Client: The site I'm looking at has a phenylalanine on a loop, with side chains from both helices of my minibinder gathered around it. The target is a bacterial mannose-6-phosphate isomerase.

Its sequence is: MSNLNEVGKVYERPWGTYQTINFTDKSQTKIITVKPKGQLSLQKHFKRAEHWVVVTGKPTITVDENVKEYNVGEHIFIPKESVHRLENFTDSDIQIIEVQVGDYLGEDDIVRLEDIYKRD

The starting binder, 66 residues long, is: SQREEEIRELIGILRVIARMIIYYTKMAIKKAREGDESAREYIRKTINSIIEFIRLARELIRKILQ

Predicted starting complex, target first:
Amino acid sequence: MSNLNEVGKVYERPWGTYQTINFTDKSQTKIITVKPKGQLSLQKHFKRAEHWVVVTGKPTITVDENVKEYNVGEHIFIPKESVHRLENFTDSDIQIIEVQVGDYLGEDDIVRLEDIYKRD
Amino acid sequence: SQREEEIRELIGILRVIARMIIYYTKMAIKKAREGDESAREYIRKTINSIIEFIRLARELIRKILQ
């Protein structure tokens, strides 16, 4: 049983792809690519913080109550437990480099907010 | 308590969605003025976000009344 990503493997999702390029005890570095009109879920993490750098395109990024477009080269800090989402309203792929820092970096630390409140 | 924590979390999420609604509305207006076809996508996002806001507000009311 492993909730850890395999380094080098490209994981496909309806919105695009993610790929872990480096993994250490305290950090994970991912490349995240989002297709035109794609979006990830609104989510948070309890055990890690994240640093995003925009590499390609002009993503719309939510961190808590801040929602705006970002340009290539801009850095976004996502503290532990902050609600966040990555969205692509453009006609081209967007790409970020994501560096996660924390004591636990497993994929089971992701809480997707639609999953929390679908009960009943 | 867990109930109080869930209520606070729902309030926080509703605040985030409210900011998203405001942003999408502003972008829809901006893109429409520019003649940019992406205005339609921002309108769709606005409507869907309002629907989600209402659904979660109803859930919040249920938790308060328990």
């Amino acid at each position: 049983m492993s909730n850890l990503n395999e380094v080098g493997k490209v994981y496909e999702r309806p919105w695009g792809t993610y790929q872990t390029i480096n993994f250490t005890d305290k950090s994970q570095t991912k490349i995240i690519t989002v297709k035109p009109k794609g979006q990830l879920s609104l989510q948070k993490h309890f055990k890690r913080a994240e640093h995003w750098v925009v590499v390609t395109g002009k993503p719309t990024i939510t961190v808590d109550e801040n929602v705006k477009e970002y340009n290539v080269g801009e850095h976004i800090f996502i503290p532990k437990e902050s609600v966040h989402r990555l969205e692509n309203f453009t006609d081209s792929d967007i790409q970020i480099i994501e560096v996660q820092v924390g004591d636990y970096l497993g994929e089971d630390d992701i809480v997707r907010l639609e999953d929390i409140y679908k009960r009943d | 308590s867990q109930r109080e924590e869930e209520i606070r979390e729902l309030i926080g999420i509703l605040r985030v969605i409210a900011r998203m609604i405001i942003y999408y509305t502003k972008m829809a207006i901006k893109k429409a003025r520019e003649g940019d076809e992406s205005a339609r996508e921002y309108i769709r996002k606005t409507i869907n976000s309002i629907i989600e806001f209402i659904r979660l507000a109803r859930e919040l009311i249920r938790k308060i009344l328990q």

Consultant: That is target F89. The site also includes strands bearing T60, V67, R85 and E87, and a helix bearing L113 and Y117. All the structures and binding effects we discuss are computed predictions, not measurements.

Client: The first trial combines R19H and Y23K in helix 1. Binder R19 lies against target E65, and Y23 covers target T60, V67 and K68. What happens?

Consultant: The variant ranks about the same, so the starting design stays as the parent sequence, the one each trial builds on. H19 still meets E65, while K23 keeps only V67. Elsewhere, binder K31 gains a salt bridge to target E69 and binder Y42 a hydrogen bond to T60, which may offset the lost packing.

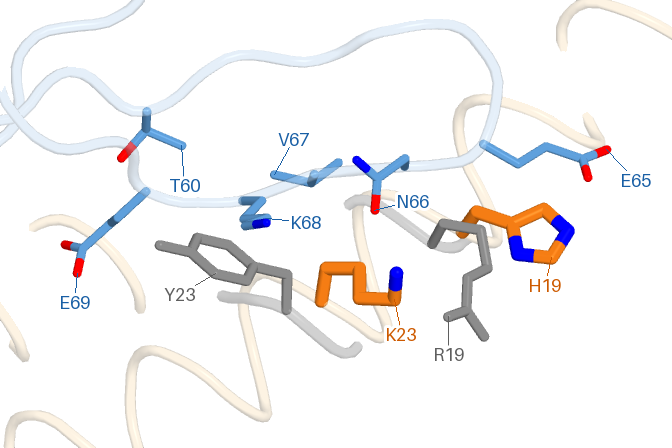
Y23K and R19H near target T60, E65, V67 and K68, with old side chains in gray, new ones in orange and target residues in blue. Each close-up shows one of several predicted models, with close polar atoms joined by dashes; the text counts only contacts that most of the models share.

Client: What about V16I? The valine sits against target L42 and D64.

Consultant: Predicted affinity is essentially unchanged, and V16 stays. Isoleucine keeps D64 and exchanges L42 for target V83, so its extra carbon seems only to trade one hydrophobic contact for another.

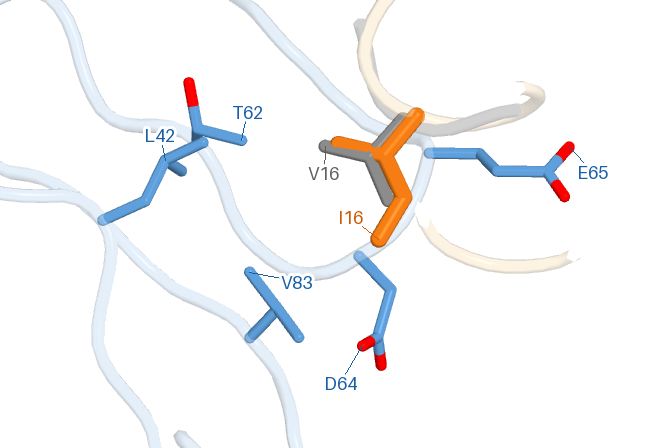
V16I beside target L42, D64 and V83.

Client: Next is K45R, in helix 2. The lysine makes a hydrogen bond to target Q39 and a salt bridge with E87, and rests on F89.

Consultant: This is predicted to bind better, and it becomes the parent sequence. Arginine keeps the E87 and F89 contacts, lies against Q39 and hydrogen-bonds to the backbone of target K37. Binder Y24 also settles against E87. The broad guanidinium group probably helps by reaching the acid and the loop backbone at once.

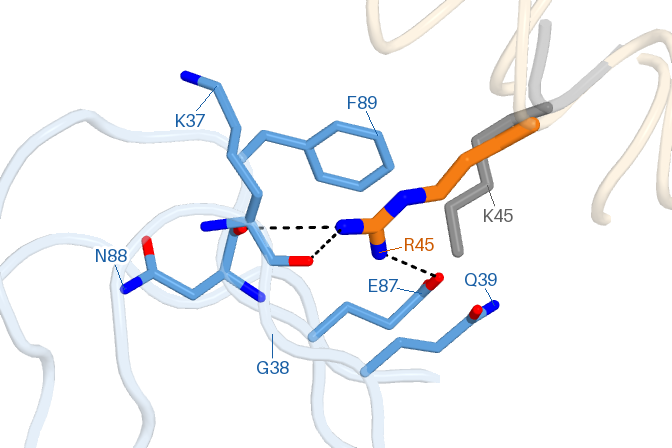
K45R among target K37, Q39, E87 and F89.

Client: And Y24H? That tyrosine hydrogen-bonds to target E87 and leans on both E87 and F89.

Consultant: It underperforms in silico. Histidine retains the hydrogen bond and the F89 contact but loses the packing against E87, suggesting that the smaller ring fills this space less well.

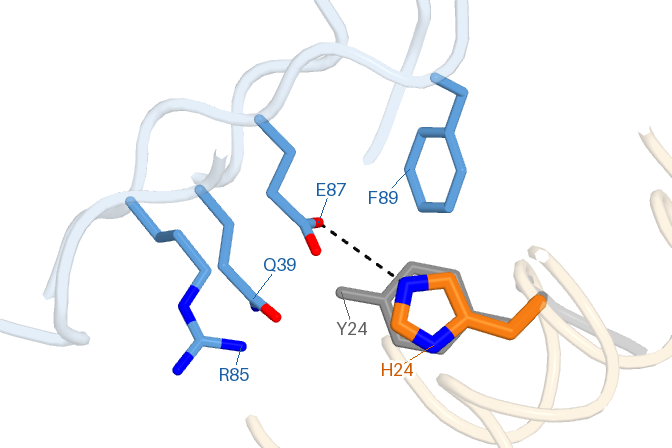
Y24H near target R85, E87 and F89.

Client: How does Y24Q fare, replacing the same tyrosine at target E87 and F89?

Consultant: It ranks lower too, so Y24 stays. Glutamine touches F89 but no longer engages E87. Both substitutions point to the value of a large ring with a polar tip.

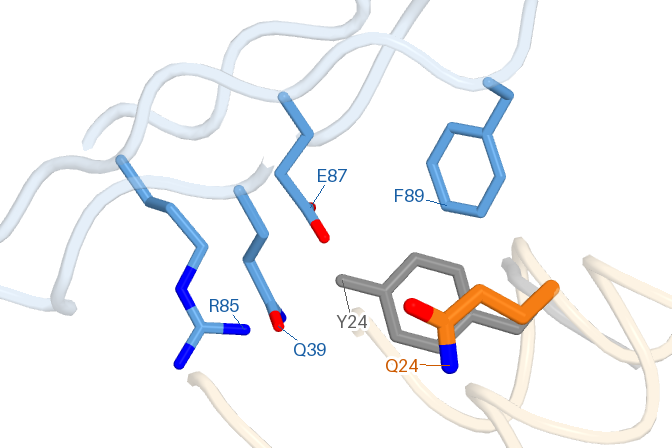
Y24Q with target Q39, R85, E87 and F89.

Client: Now R45K with K63R. Binder R45 contacts target K37, Q39, E87 and F89, while K63, near the end of helix 2, has no lasting partner on the target.

Consultant: Predicted affinity decreases, and neither mutation is kept. R63 reaches target Y117, but K45 hydrogen-bonds to Q39 in place of the K37 backbone. Given the result for K45R alone, the return to lysine is the likely cost.

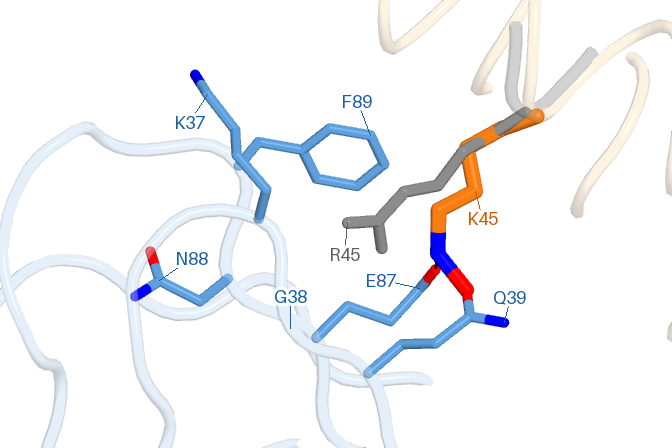
R45K beside target K37, Q39, E87 and F89.

Client: What of E9D with M20L, both in helix 1? E9 forms a salt bridge with target K44, and M20 nestles among target L42, T62 and R85.

Consultant: The pair outperforms the parent sequence in silico, and both are carried forward. D9 keeps the salt bridge with a shorter side chain. L20 holds L42 and T62 and exchanges R85 for target V67. Leucine is less flexible than methionine and may suit this largely nonpolar patch, but the two effects can't be separated.

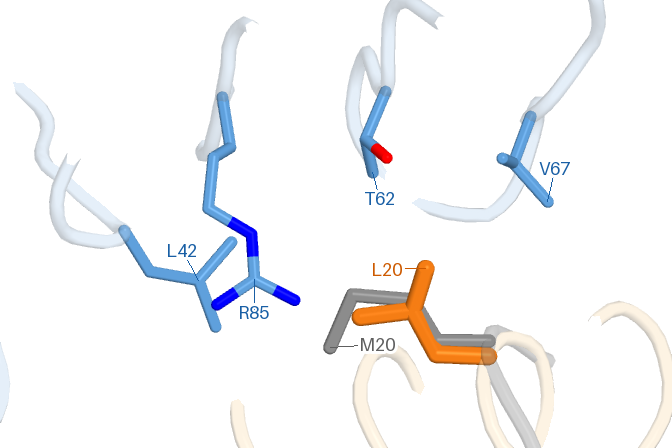
M20L among target L42, T62, V67 and R85.

Client: Then comes L20M with M27I. L20 contacts target L42, T62 and V67, and M27, farther along helix 1, only grazes target E69.

Consultant: By the model, this variant is far less likely to bind, and it is dropped. It has no reliable placement on the target, so there are no new contacts to read. Earlier designs accommodate M20, which casts suspicion on M27I or the combination, without settling the cause.

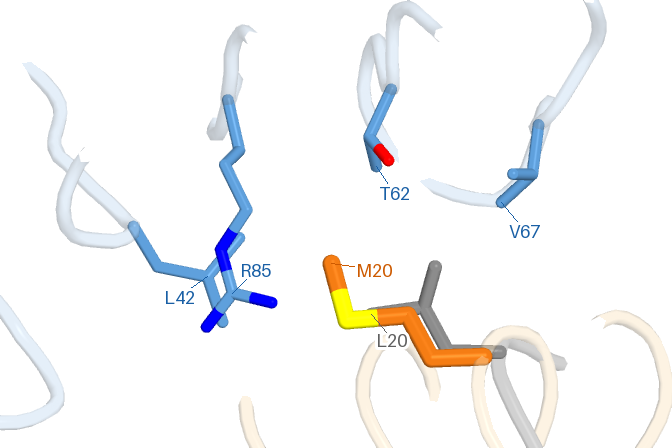
L20M with target L42, T62, V67 and R85.

Client: How about Y24R with E41F? Y24 here hydrogen-bonds to target R85 and E87 and touches F89. E41, in helix 2, lies against target K37 and F89.

Consultant: It ranks far lower, and neither is kept. The model finds no convincing complex. Arginine would remove the ring and put a positive charge near R85, a plausible problem, though the bulky F41 could also contribute.

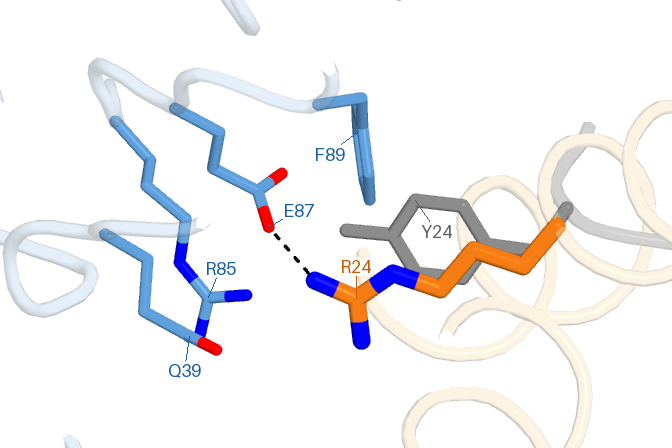
Y24R near target R85, E87 and F89.

Client: And D9V with I13R? D9 pairs with target K44, and I13, a helical turn away, rests on target L113.

Consultant: Predicted affinity decreases sharply, so the parent sequence stands. The binder's position becomes uncertain. Valine cannot make the salt bridge, and arginine brings a charge to a hydrophobic contact; either or both could be responsible.

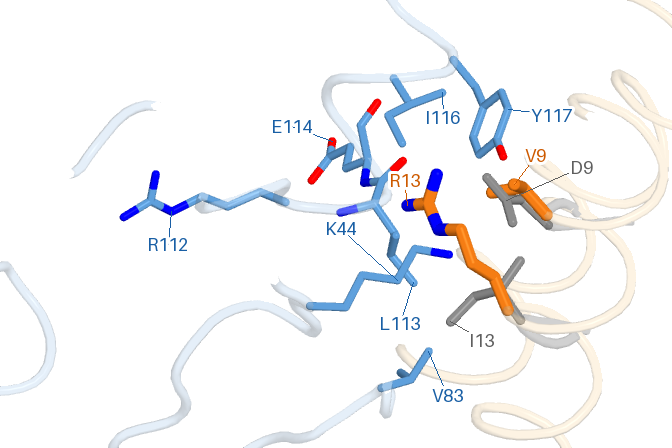
I13R and D9V laid onto the earlier design's pose, near target K44, L113 and Y117.

Client: Next, R19A with S38I. R19 runs alongside target E65 and V67, while S38, early in helix 2, just brushes target F89.

Consultant: This is predicted to bind far better, and both mutations join the parent sequence. I38 sits against target K37 and F89, while A19 still touches E65. Binder R55 gains packing against target Y117, though binder L20 loses T62. Isoleucine may bury more of the F89 ring, and alanine favors a helix, but this trial can't apportion the gain.

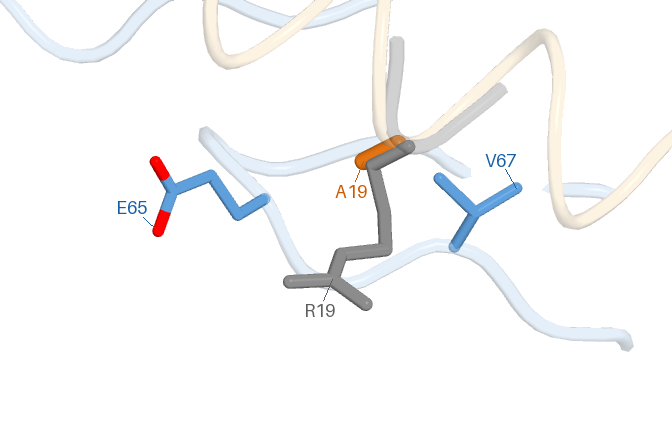
R19A beside target E65 and V67.

Client: What does R55S do? This helix 2 arginine hydrogen-bonds to the backbone of target Y117 and lies across Y117 and K118.

Consultant: The ranking hardly moves, and R55 stays. Serine makes only glancing contact with Y117, so the arginine's interactions appear to add little overall. The contacts don't explain why.

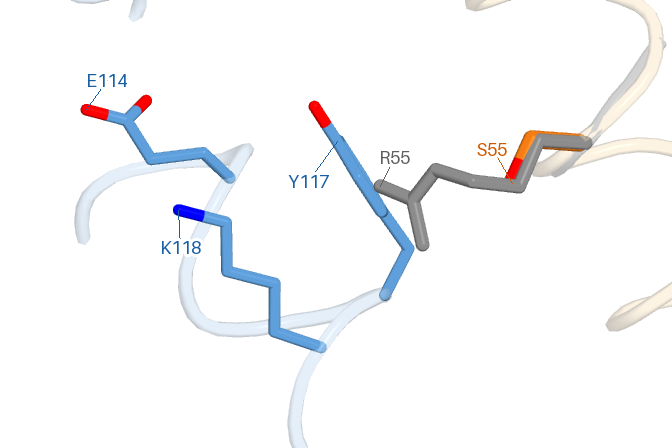
R55S near target E114, Y117 and K118.

Client: And R45G? That arginine links the target's K37 backbone with E87 and rests against Q39 and F89.

Consultant: It is predicted to bind far worse, so R45 remains. No dependable bound arrangement emerges. Glycine removes the side chain making those contacts and may also loosen the helix. With lysine also ranking below arginine, the position seems to reward reach and multiple hydrogen-bond donors.

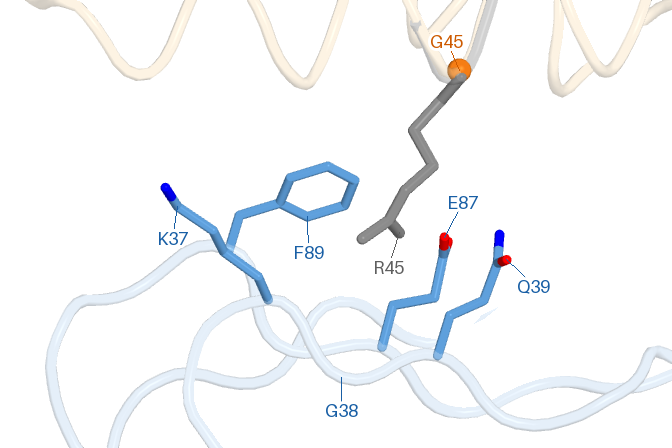
R45G laid onto the earlier design's pose, with target K37, Q39, E87 and F89.

Client: What about I38K, where the isoleucine touches target K37 and F89?

Consultant: The variant underperforms in silico and is set aside. Lysine keeps F89, reaches target T90 and forms a salt bridge with target D91, but loses K37. A surface salt bridge competes with water and may not repay the lost hydrophobic packing.

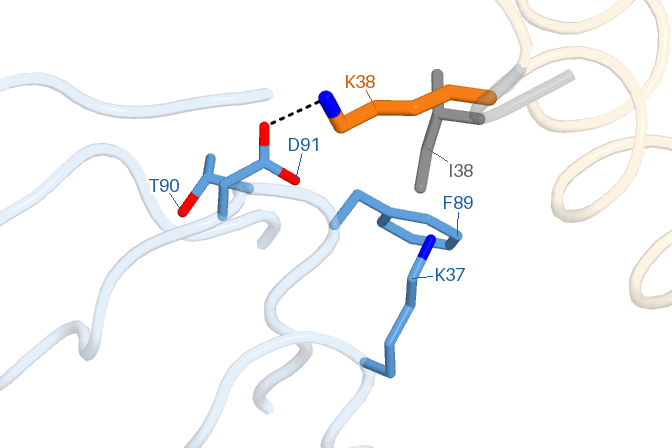
I38K among target K37, F89, T90 and D91.

Client: Now Y23I with K63I. Y23 covers target T60 and V67, and K63 only skims target Y117.

Consultant: This ranks much lower, and neither is kept. I23 holds V67 but loses T60, and I63 has no consistent contact. Packing is also lost between binder Y24 and target E87, and between binder R55 and Y117. Removing the ring may disturb how the binder sits, though K63I could share the cost.

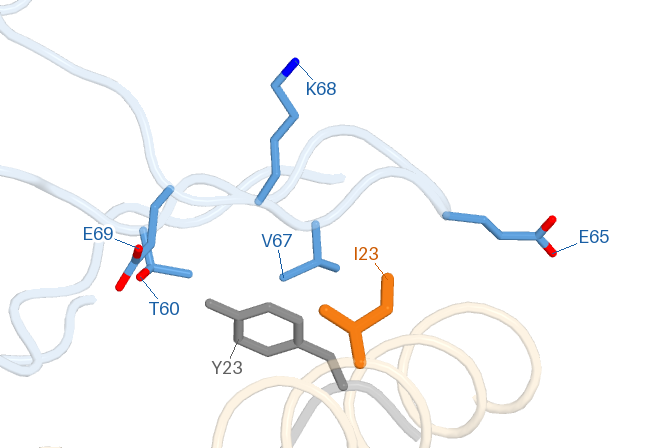
Y23I near target T60, V67 and K68.

Client: And Y23R by itself, replacing that same ring over target T60 and V67?

Consultant: Predicted affinity decreases steeply, so Y23 stays. Arginine keeps only V67, and binder R45 loses its contact with target Q39. The tyrosine seems important in this parent sequence. Y23K also loses T60 yet ranks level in the first trial, perhaps because that variant, with H19 and a different background, gains contacts elsewhere.

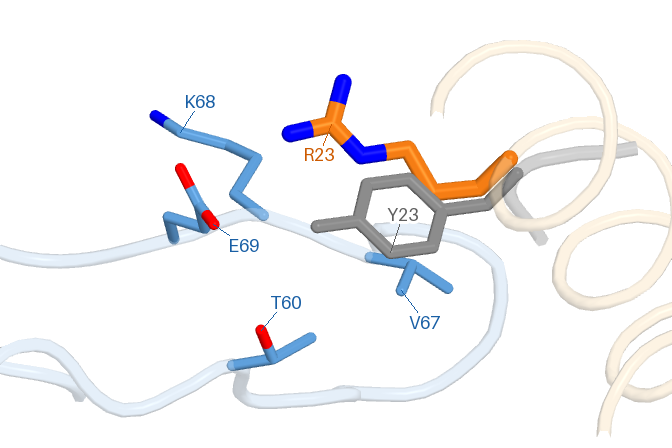
Y23R with target T60, V67, K68 and E69.

Client: What happens with E6F? The glutamate, near the start of helix 1, scarcely reaches target Y117.

Consultant: It is predicted to bind about as well, and E6 stays. The phenylalanine rests against target D120, a charged residue at the end of the chain that probably offers a ring little hydrophobic surface.

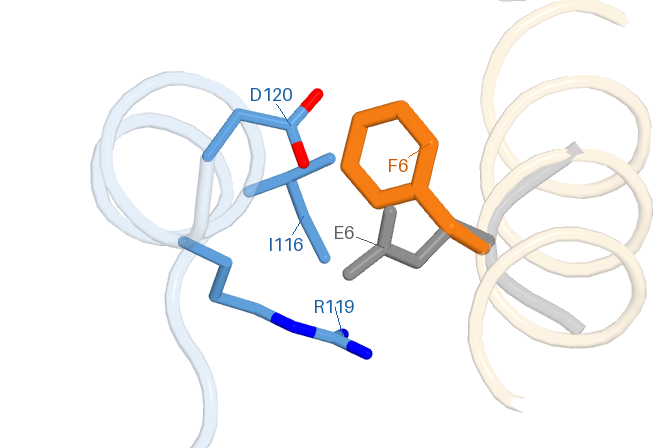
E6F near target I116, R119 and D120.

Client: Which design comes out best overall?

Consultant: The one carrying E9D, R19A, M20L, S38I and K45R. It is predicted to bind far better than the starting design, and its interface is modelled with confidence.

Its sequence is: SQREEEIRDLIGILRVIAALIIYYTKMAIKKAREGDEIAREYIRRTINSIIEFIRLARELIRKILQ

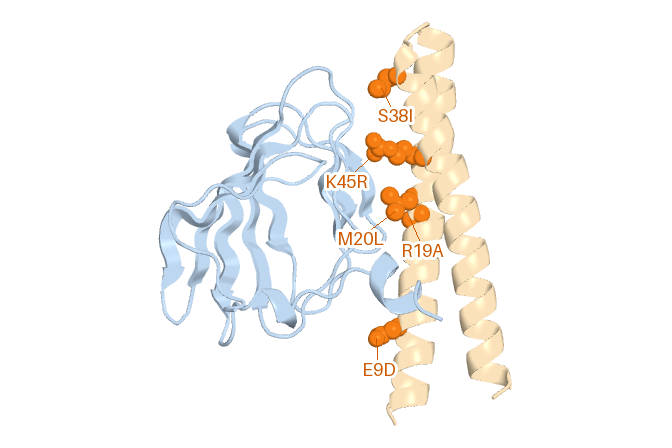
The whole final complex, with the target in pale blue, the binder in pale orange and side chains that differ from the start as orange spheres.

Client: So what does this target want from a binder?

Consultant: The predictions favor enclosing target F89 while supplying polar partners for E87. On the binder, that means tyrosine at 24, hydrogen-bonding to target R85 and E87; arginine at 45, spanning E87 and the target's K37 backbone; and hydrophobic isoleucine at 38. In the best design they also favor tyrosine at 23, over target T60 and V67.

With less certainty, because the mutations come in pairs, they favor alanine at 19, leucine at 20 against target L42 and V67, an acid at 9 facing target K44, and a hydrophobic residue at 13 against target L113. Binder positions 6, 16 and 55 each tolerate the one substitution tried. The predictions argue against shortening R45, replacing Y24 with a smaller polar residue, putting lysine at 38, or giving up the ring at 23 without compensating contacts.